The target was a YCII-related domain-containing protein from Actinomycetaceae.

Target sequence: MSTFAVIYTYDPAQTALTTEVRPRHREFLKMLFDKGALKASGPMAGGRALIVVDAESENKARELLADDPFNKAGVLANVEIAEWTVIYGPWA

Starting minibinder: SREARRARLLREARRLERIIRKNQEEDLQDAQEYVEKRKREAAQRGDKALVARLERQLGQNEEALQAEEQWELEQLWPNYAELMR

Modelled complex:
């Protein structure tokens, strides 16, 4: 089990669709949080979001987030995923 | 007609603006409920430092979600400016 930092970059040309889908995305993240897979999430400046998940591998993290309504709707211009080693952080 | 098309586009633009604002309100409500829950749990344990940090988080959440709302409105605004001509 490893921690992955995932950065979503929204496609500004898809903002209308992103807006329509956002409530389903919120429910998806809440489900992951309740299951313990989502460790943190929140907006980043410039139409981005940071999502921190635990998964067995990068491929598993991609599979987990493939079900995100944002990914299904095609509103993300980019999705970056990298394993993240937390040296300093409260997670408390 | 041109007038009918413009009226339709304005209605759609206003609909999207209302959804953006409603999304921010709902996102903030969820975020603050989570922080308040954590704050109550920290207070039960006597963790005064965490309570203080969570109080600051309430303000930070509001600022961040307002900024996200503004960014979304700005992505729609060029289209709205064209419609308002």
């Amino acid at each position: 089990m490893s921690t992955f930092a995932v950065i979503y970059t929204y496609d500004p040309a898809q903002t209308a669709l992103t807006t329509e889908v956002r409530p389903r995305h919120r429910e998806f993240l809440k489900m992951l949080f309740d299951k313990g897979a989502l460790k943190a999430s929140g907006p980043m400046a410039g139409g981005r979001a940071l999502i921190v998940v635990d998964a067995e591998s990068e491929n598993k993290a991609r599979e987990l987030l493939a079900d995100d309504p944002f990914n299904k709707a095609g509103v993300l211009a980019n999705v970056e995923i990298a394993e993240w080693t937390v040296i300093y952080g409260p997670w408390a | 007609s041109r007038e009918a098309r413009r009226a339709r586009l304005l209605r759609e633009a206003r609909r999207l603006e209302r959804i953006i604002r409603k999304n921010q309100e709902e996102d903030l409500q969820d975020a603050q409920e989570y922080v308040e829950k954590r704050k109550r749990e920290a207070a039960q344990r006597g963790d005064k430092a965490l309570v203080a940090r969570l109080e600051r988080q309430l303000g930070q959440n509001e600022e961040a979600l307002q900024a996200e709302e503004q960014w979304e409105l700005e992505q729609l605004w060029p289209n709205y400016a064209e419609l308002m001509r």

All structures and effects described here were computed rather than measured, with each outcome drawn from a comparison of predicted interfaces.

## Round 1: positions 26 and 76

Glu26Asp with Leu76Asn ranked far lower than the starting design, which remained the baseline. In the binder's first helix, Glu26 had lain against target Arg26 and formed a salt bridge with it; Leu76, in the second helix, had no consistent partner. Aspartate keeps the charge with less reach, but the variant could not be placed reliably, leaving the cause open.

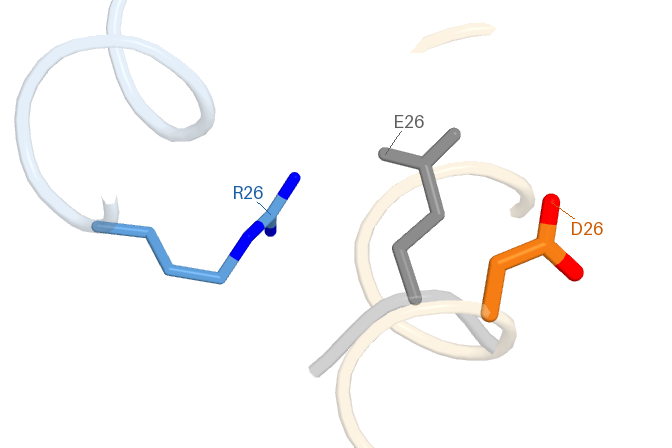
Glu26Asp overlaid on the baseline pose, with the old side chain gray, the new one orange and target Arg26 blue. Dashes in these pictures mark polar contacts in a single prediction; a bond that most other predictions lack is treated as absent in the text.

## Round 2: position 68

Glu68Gln raised the predicted affinity and became the baseline. This second-helix residue exchanged its salt bridge to target Arg22 for a hydrogen bond while still resting on target Pro43. Binder Glu72 already paired with that arginine, so a neutral amide may have suited the spot better than a second carboxylate, which is costlier to strip of water.

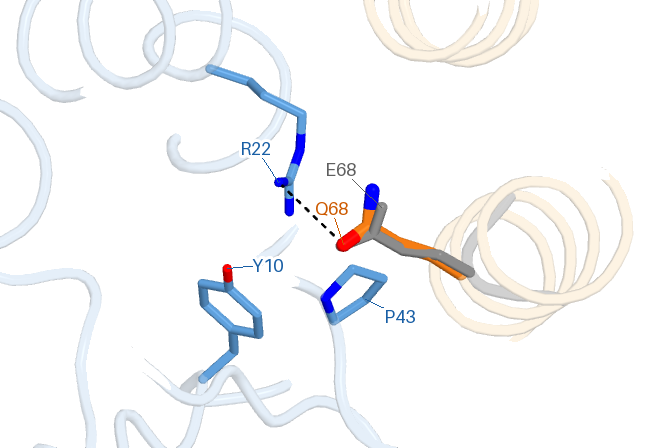
Glu68Gln with target Tyr10, Arg22 and Pro43.

## Round 3: positions 68 and 76

Gln68Asn with Leu76Val was predicted to be severely damaging, and no dependable complex emerged. Gln68 had reached target Arg22 and Pro43, whereas Leu76 had no regular contact. Both replacements are shorter and less favorable in a helix, but their effects could not be separated.

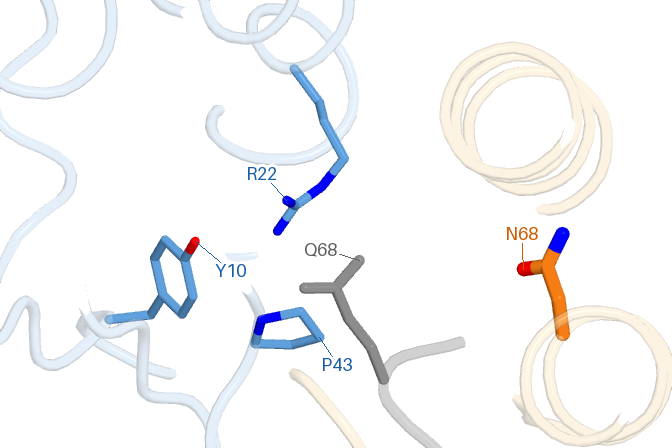
Gln68Asn superimposed on the baseline pose, with target Tyr10, Arg22 and Pro43.

## Round 4: positions 34 and 75

With Tyr34Leu and Gln75Leu, predicted affinity was much lower. Binder Tyr34 had leaned on target Phe33, and Gln75 on target Pro12 and Thr15. The leucines removed an aromatic ring from the first helix and a polar amide from the second. Either loss could have mattered, as the new binding arrangement was uncertain.

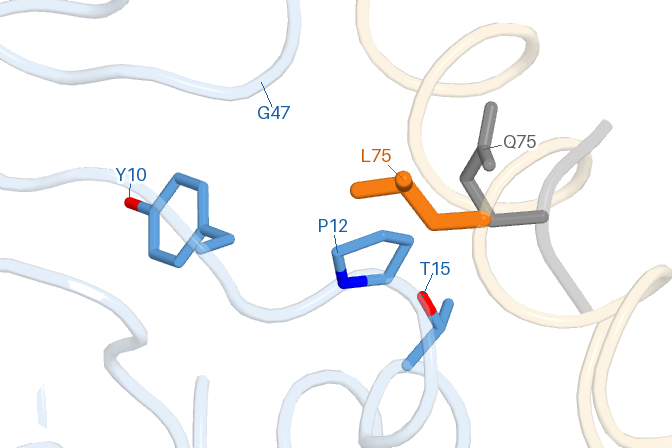
Gln75Leu overlaid on the baseline pose, with target Tyr10, Pro12, Thr15 and Gly47.

## Round 5: positions 26 and 71

Glu26His plus Trp71Asn ranked far below the baseline and yielded no trustworthy placement. Glu26 had paired with target Arg26, while Trp71 had covered target Tyr10, Pro12, Gly46 and Gly47. Glycines leave backbone exposed for a broad ring to lie on, and asparagine probably could not cover that surface, although losing the acid may also have contributed.

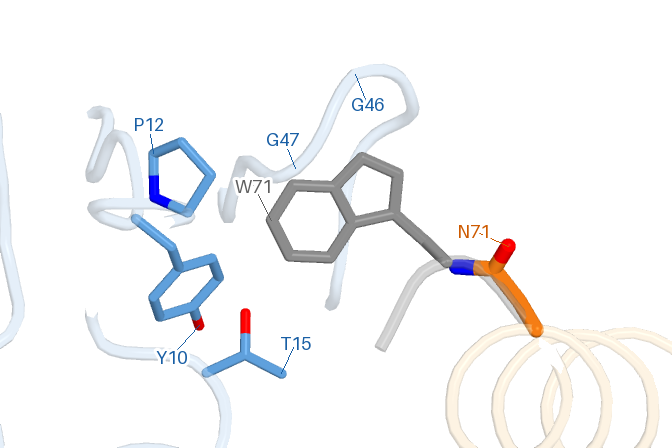
Trp71Asn with target Tyr10, Pro12, Thr15, Gly46 and Gly47.

## Round 6: positions 19 and 34

Ile19Leu and Tyr34Met together lowered the predicted affinity. Binder Leu19 kept the contact with target Thr19 and added target Glu20, but Met34 only grazed target Phe33. Across the binder, Gln68, Trp71 and Glu72 lost interactions with target Arg22, Tyr10 and Thr15, respectively, suggesting that first-helix changes could disturb the seating of the second.

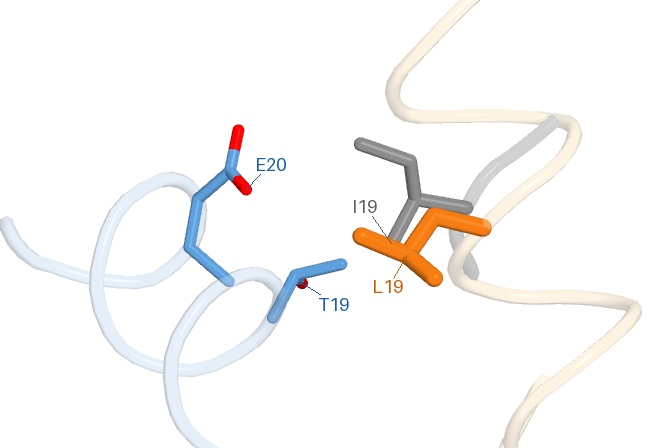
Ile19Leu beside target Thr19 and Glu20.

## Round 7: position 20

Ile20His alone was predicted to be highly damaging. Isoleucine had packed against target Thr19, which histidine hardly reached. Binder Gln68 also lost its hydrogen bond to target Arg22, and Trp71 left target Tyr10 and Pro12. New contacts with target Arg26 and Thr15 did not compensate. The polar ring apparently fitted poorly where an aliphatic side chain had sat.

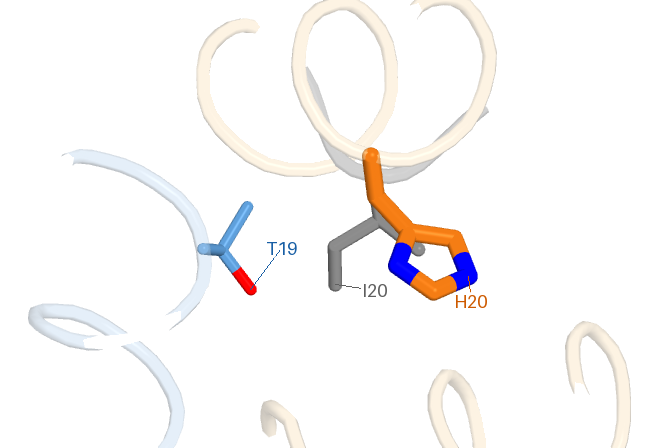
Ile20His beside target Thr19.

## Round 8: positions 16 and 76

Leu16Ala combined with Leu76Trp ranked much lower. Binder Leu16 had nestled against target Ala16 and Glu20, and Leu76 had lacked a stable partner. Trimming the first may have cost packing, and enlarging the second may have caused crowding, but the modelled complex was too uncertain to tell.

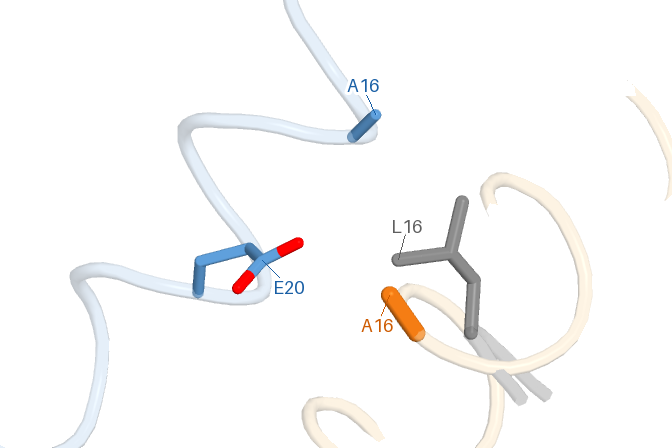
Leu16Ala placed on the baseline pose, with target Ala16 and Glu20.

## Round 9: positions 64 and 76

Predicted affinity fell sharply with Ala64Arg and Leu76Lys, and the binder found no convincing position. Ala64 had only brushed target Pro43 and Leu76 had no lasting contact, so lost interactions explained little. Added positive charge on the helix facing target Arg22 was one possible cause.

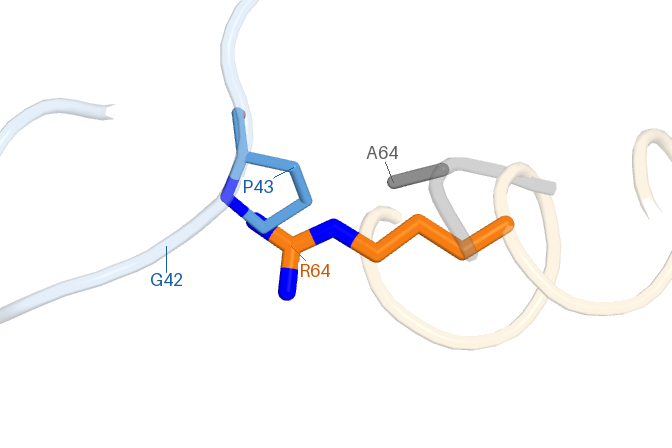
Ala64Arg superimposed on the baseline pose, with target Gly42 and Pro43.

## Round 10: positions 27 and 72

Asp27Ser with Glu72Asn was predicted to be tolerated, ranking about level, and was not kept. The neutral replacements gave up salt bridges to target Arg26 and Arg22, respectively. Asn72 scarcely met target Thr15, and binder Gln68 lost its hydrogen bond. The contacts did not explain the unchanged rank, though exposed salt bridges often contribute little net stability.

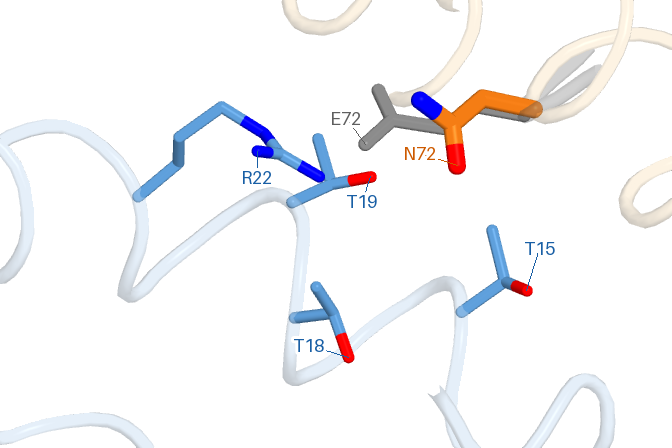
Glu72Asn with target Thr15, Thr18, Thr19 and Arg22.

## Round 11: positions 23 and 72

Asn23Ser and Glu72Gln gave a far lower predicted affinity. Binder Asn23 had hydrogen-bonded to the backbone of target Thr19 and packed against target Arg22 and Pro23; serine made only glancing contacts. Gln72 lost the salt bridge to Arg22, and binder Gln68 and Trp71 shed contacts too. Since removing the charge at 72 had just been tolerated, Asn23Ser seemed the likelier cause.

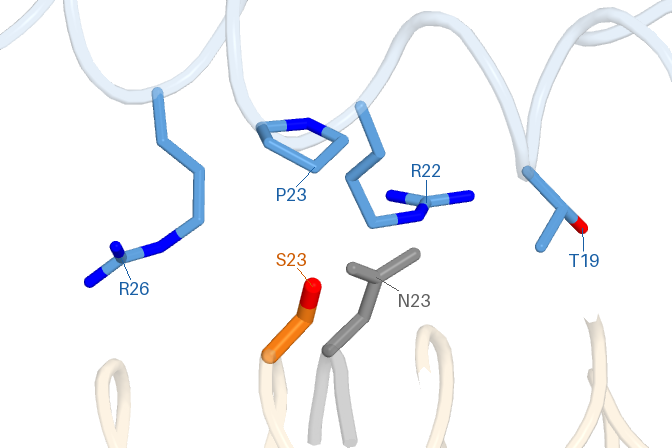
Asn23Ser with target Thr19, Arg22, Pro23 and Arg26.

## Round 12: positions 68 and 75

Gln68Glu with Gln75Arg ranked far lower, without a credible bound arrangement. The first substitution reversed the gain of round 2 beside target Arg22. The second put a long, positive side chain where glutamine had fitted against target Pro12 and Thr15, which may have deepened the loss.

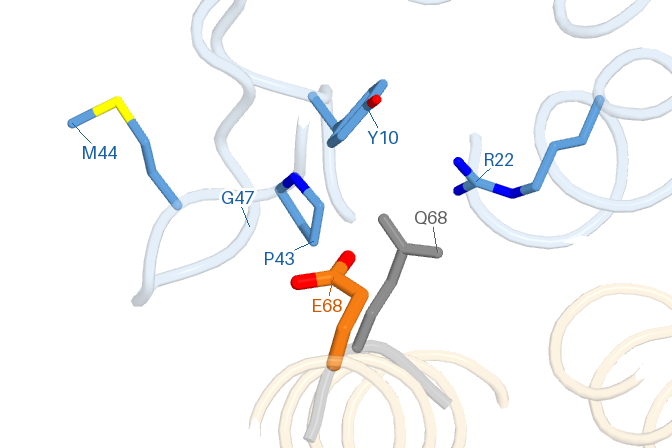
Gln68Glu with target Tyr10, Arg22, Pro43, Met44 and Gly47.

## Round 13: positions 72 and 75

Glu72Asp and Gln75Asn were predicted to be advantageous, and both entered the baseline. Each removed one methylene while preserving contacts: Asp72 with target Thr15 and Arg22, Asn75 with target Pro12 and Thr15. Binder Asn79 gained a hydrogen bond to the backbone of Pro12, Gln68 shifted its packing from target Pro43 to Arg22, and binder Glu12 no longer sat near the like charge of target Glu20. The shorter pair may have let the second helix settle closer.

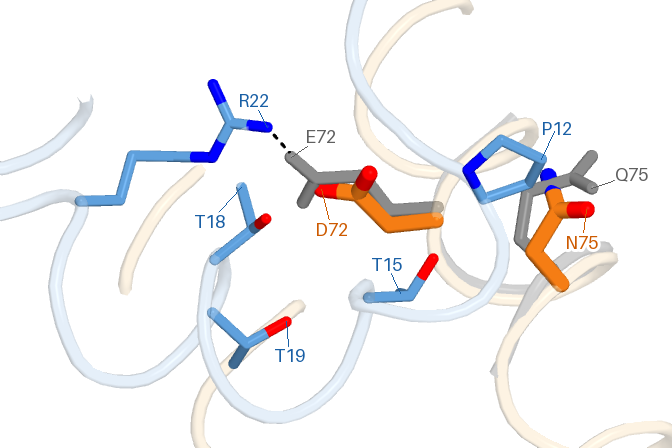
Glu72Asp and Gln75Asn with target Pro12, Thr15, Thr18, Thr19 and Arg22.

## Round 14: positions 23 and 71

Asn23Glu plus Trp71Phe ranked far beneath the new baseline, and the complex was poorly defined. Glutamate cannot donate a side-chain hydrogen bond, as Asn23 probably did to the backbone of target Thr19. Phenylalanine offers less surface than tryptophan to target Tyr10, Pro12, Gly46 and Gly47. Either change could have been responsible.

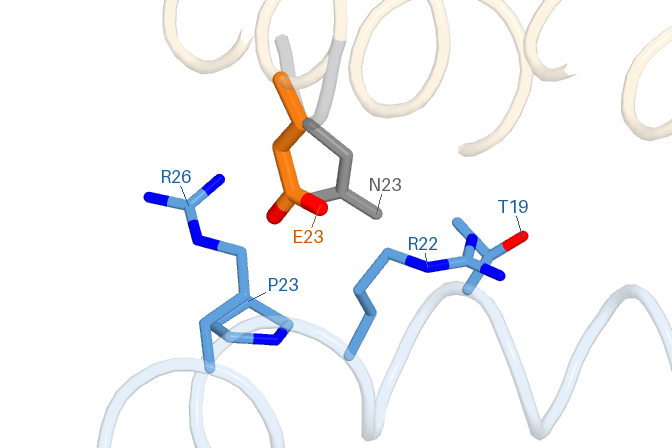
Asn23Glu with target Thr19, Arg22, Pro23 and Arg26.

## Round 15: position 34

Tyr34His by itself greatly lowered the predicted affinity. Histidine did not maintain tyrosine's contact with target Phe33, and distant binder Asn79 lost its hydrogen bond to target Pro12, although Leu76 picked up target Ala16. Together with the leucine and methionine variants, this suggested that Phe33 favored a large aromatic partner.

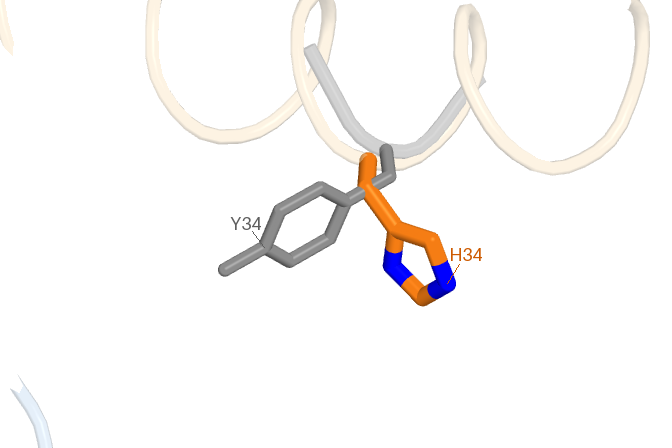
Tyr34His, with the previous binder overlaid on the new pose.

## Round 16: positions 32 and 78

Gln32Asp with Pro78Ala ranked higher, and the pair was carried forward. Neither position held a persistent target contact before or after, so the interface offered no direct explanation. Proline interrupts helical hydrogen bonding, and alanine may have steadied the second helix beside binder Asn79, but neither substitution was tried alone.

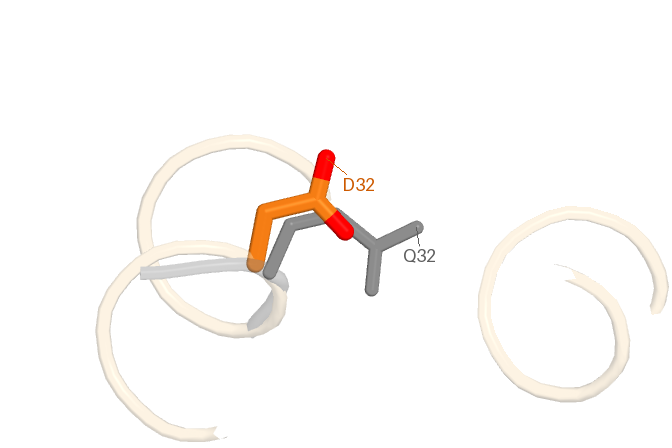
Gln32Asp, with no target residue near enough to show.

## Round 17: position 30

Asp30Glu left the predicted affinity essentially unchanged, and the baseline stood. Binder Asp30 had formed salt bridges with both Arg26 and Lys30 of the target. Glutamate kept the packing and charge pairing with Arg26 only, suggesting that the lysine contact was dispensable.

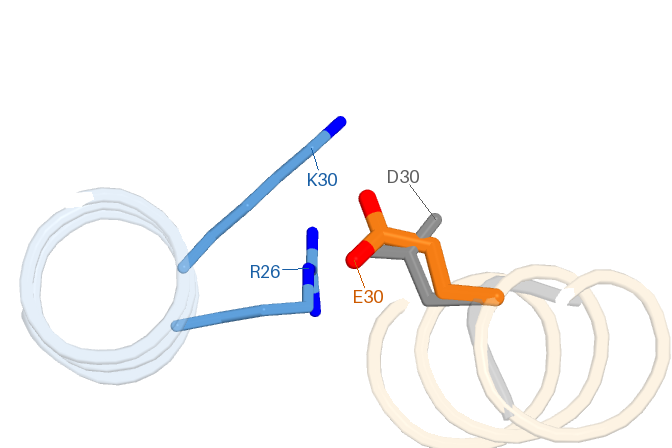
Asp30Glu beside target Arg26 and Lys30.

## Round 18: positions 68 and 76

Gln68Asn with Leu76Ile ranked alongside the baseline and was not adopted. Asn68 lost the hydrogen bond and most contact with target Arg22. Meanwhile Ile76 settled against target Thr15 and Ala16, and binder Asp72 and Asn75 gained interactions with Thr15, perhaps offsetting the loss. Gln68Asn had fared far worse in round 3, with a different partner substitution and baseline, so context apparently mattered.

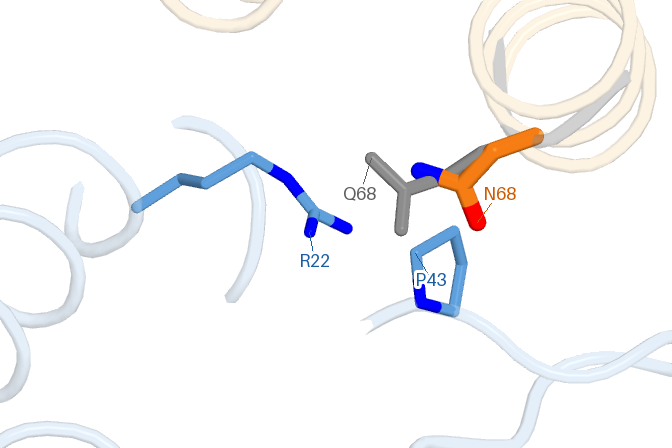
Gln68Asn beside target Arg22 and Pro43.

## Round 19: position 16

Leu16Phe was predicted to be tolerated without benefit, so leucine stayed. Phenylalanine lay against the same target residues, Ala16 and Glu20, while binder Asp72 gained contact with target Thr15. The site seemed to accommodate a larger hydrophobic group without rewarding it.

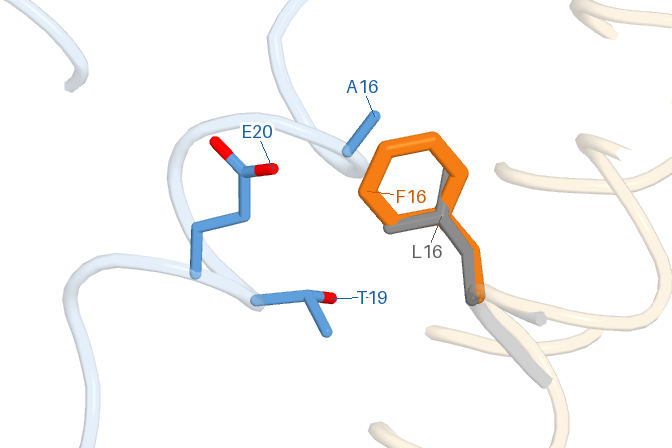
Leu16Phe with target Ala16, Thr19 and Glu20.

## What the predictions favored

The best design came from round 16 and carried Gln32Asp, Glu68Gln, Glu72Asp, Gln75Asn and Pro78Ala. It ranked far higher than the start, with a confidently predicted interface.

Final sequence: SREARRARLLREARRLERIIRKNQEEDLQDADEYVEKRKREAAQRGDKALVARLERQLGQNEEALQAQEQWDLENLWANYAELMR

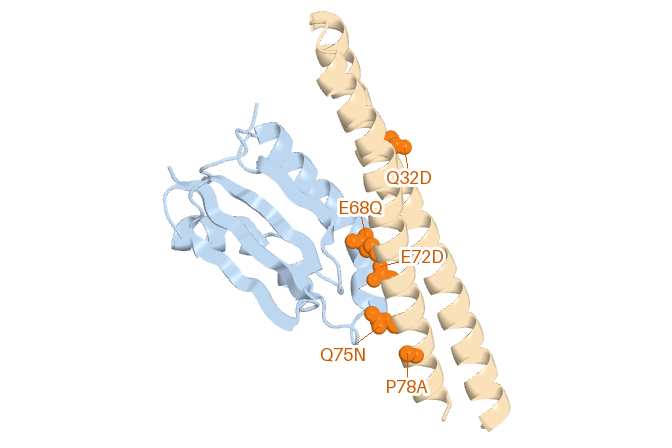
The final complex, with the target pale blue, the binder pale orange and side chains differing from the start as orange spheres.

On the binder's first helix, the predictions favored hydrophobic residues at 16, 19 and 20 against target Ala16, Thr19 and Glu20, asparagine at 23 for the Thr19 backbone, and tyrosine at 34 for target Phe33. Single substitutions supported Ile20 and Tyr34 most directly. Acids at binder positions 26, 27 and 30 surrounded target Arg26, with some latitude at 27 and 30.

On the second helix, they favored neutral glutamine at 68 beside target Arg22 and tryptophan at 71 over target Tyr10, Pro12, Gly46 and Gly47. The short polar pair Asp72 and Asn75 suited the target surface around Pro12, Thr15 and Arg22, with binder Asn79 reaching the Pro12 backbone. Away from the contacts, binder Asp32 and Ala78 helped jointly.

The clearest thing to avoid was histidine at binder position 20 or 34. On the weaker evidence of paired substitutions, the predictions also disfavored replacing Asn23, Glu26 or Trp71, shrinking Leu16, and adding positive charge at 64, 75 or 76.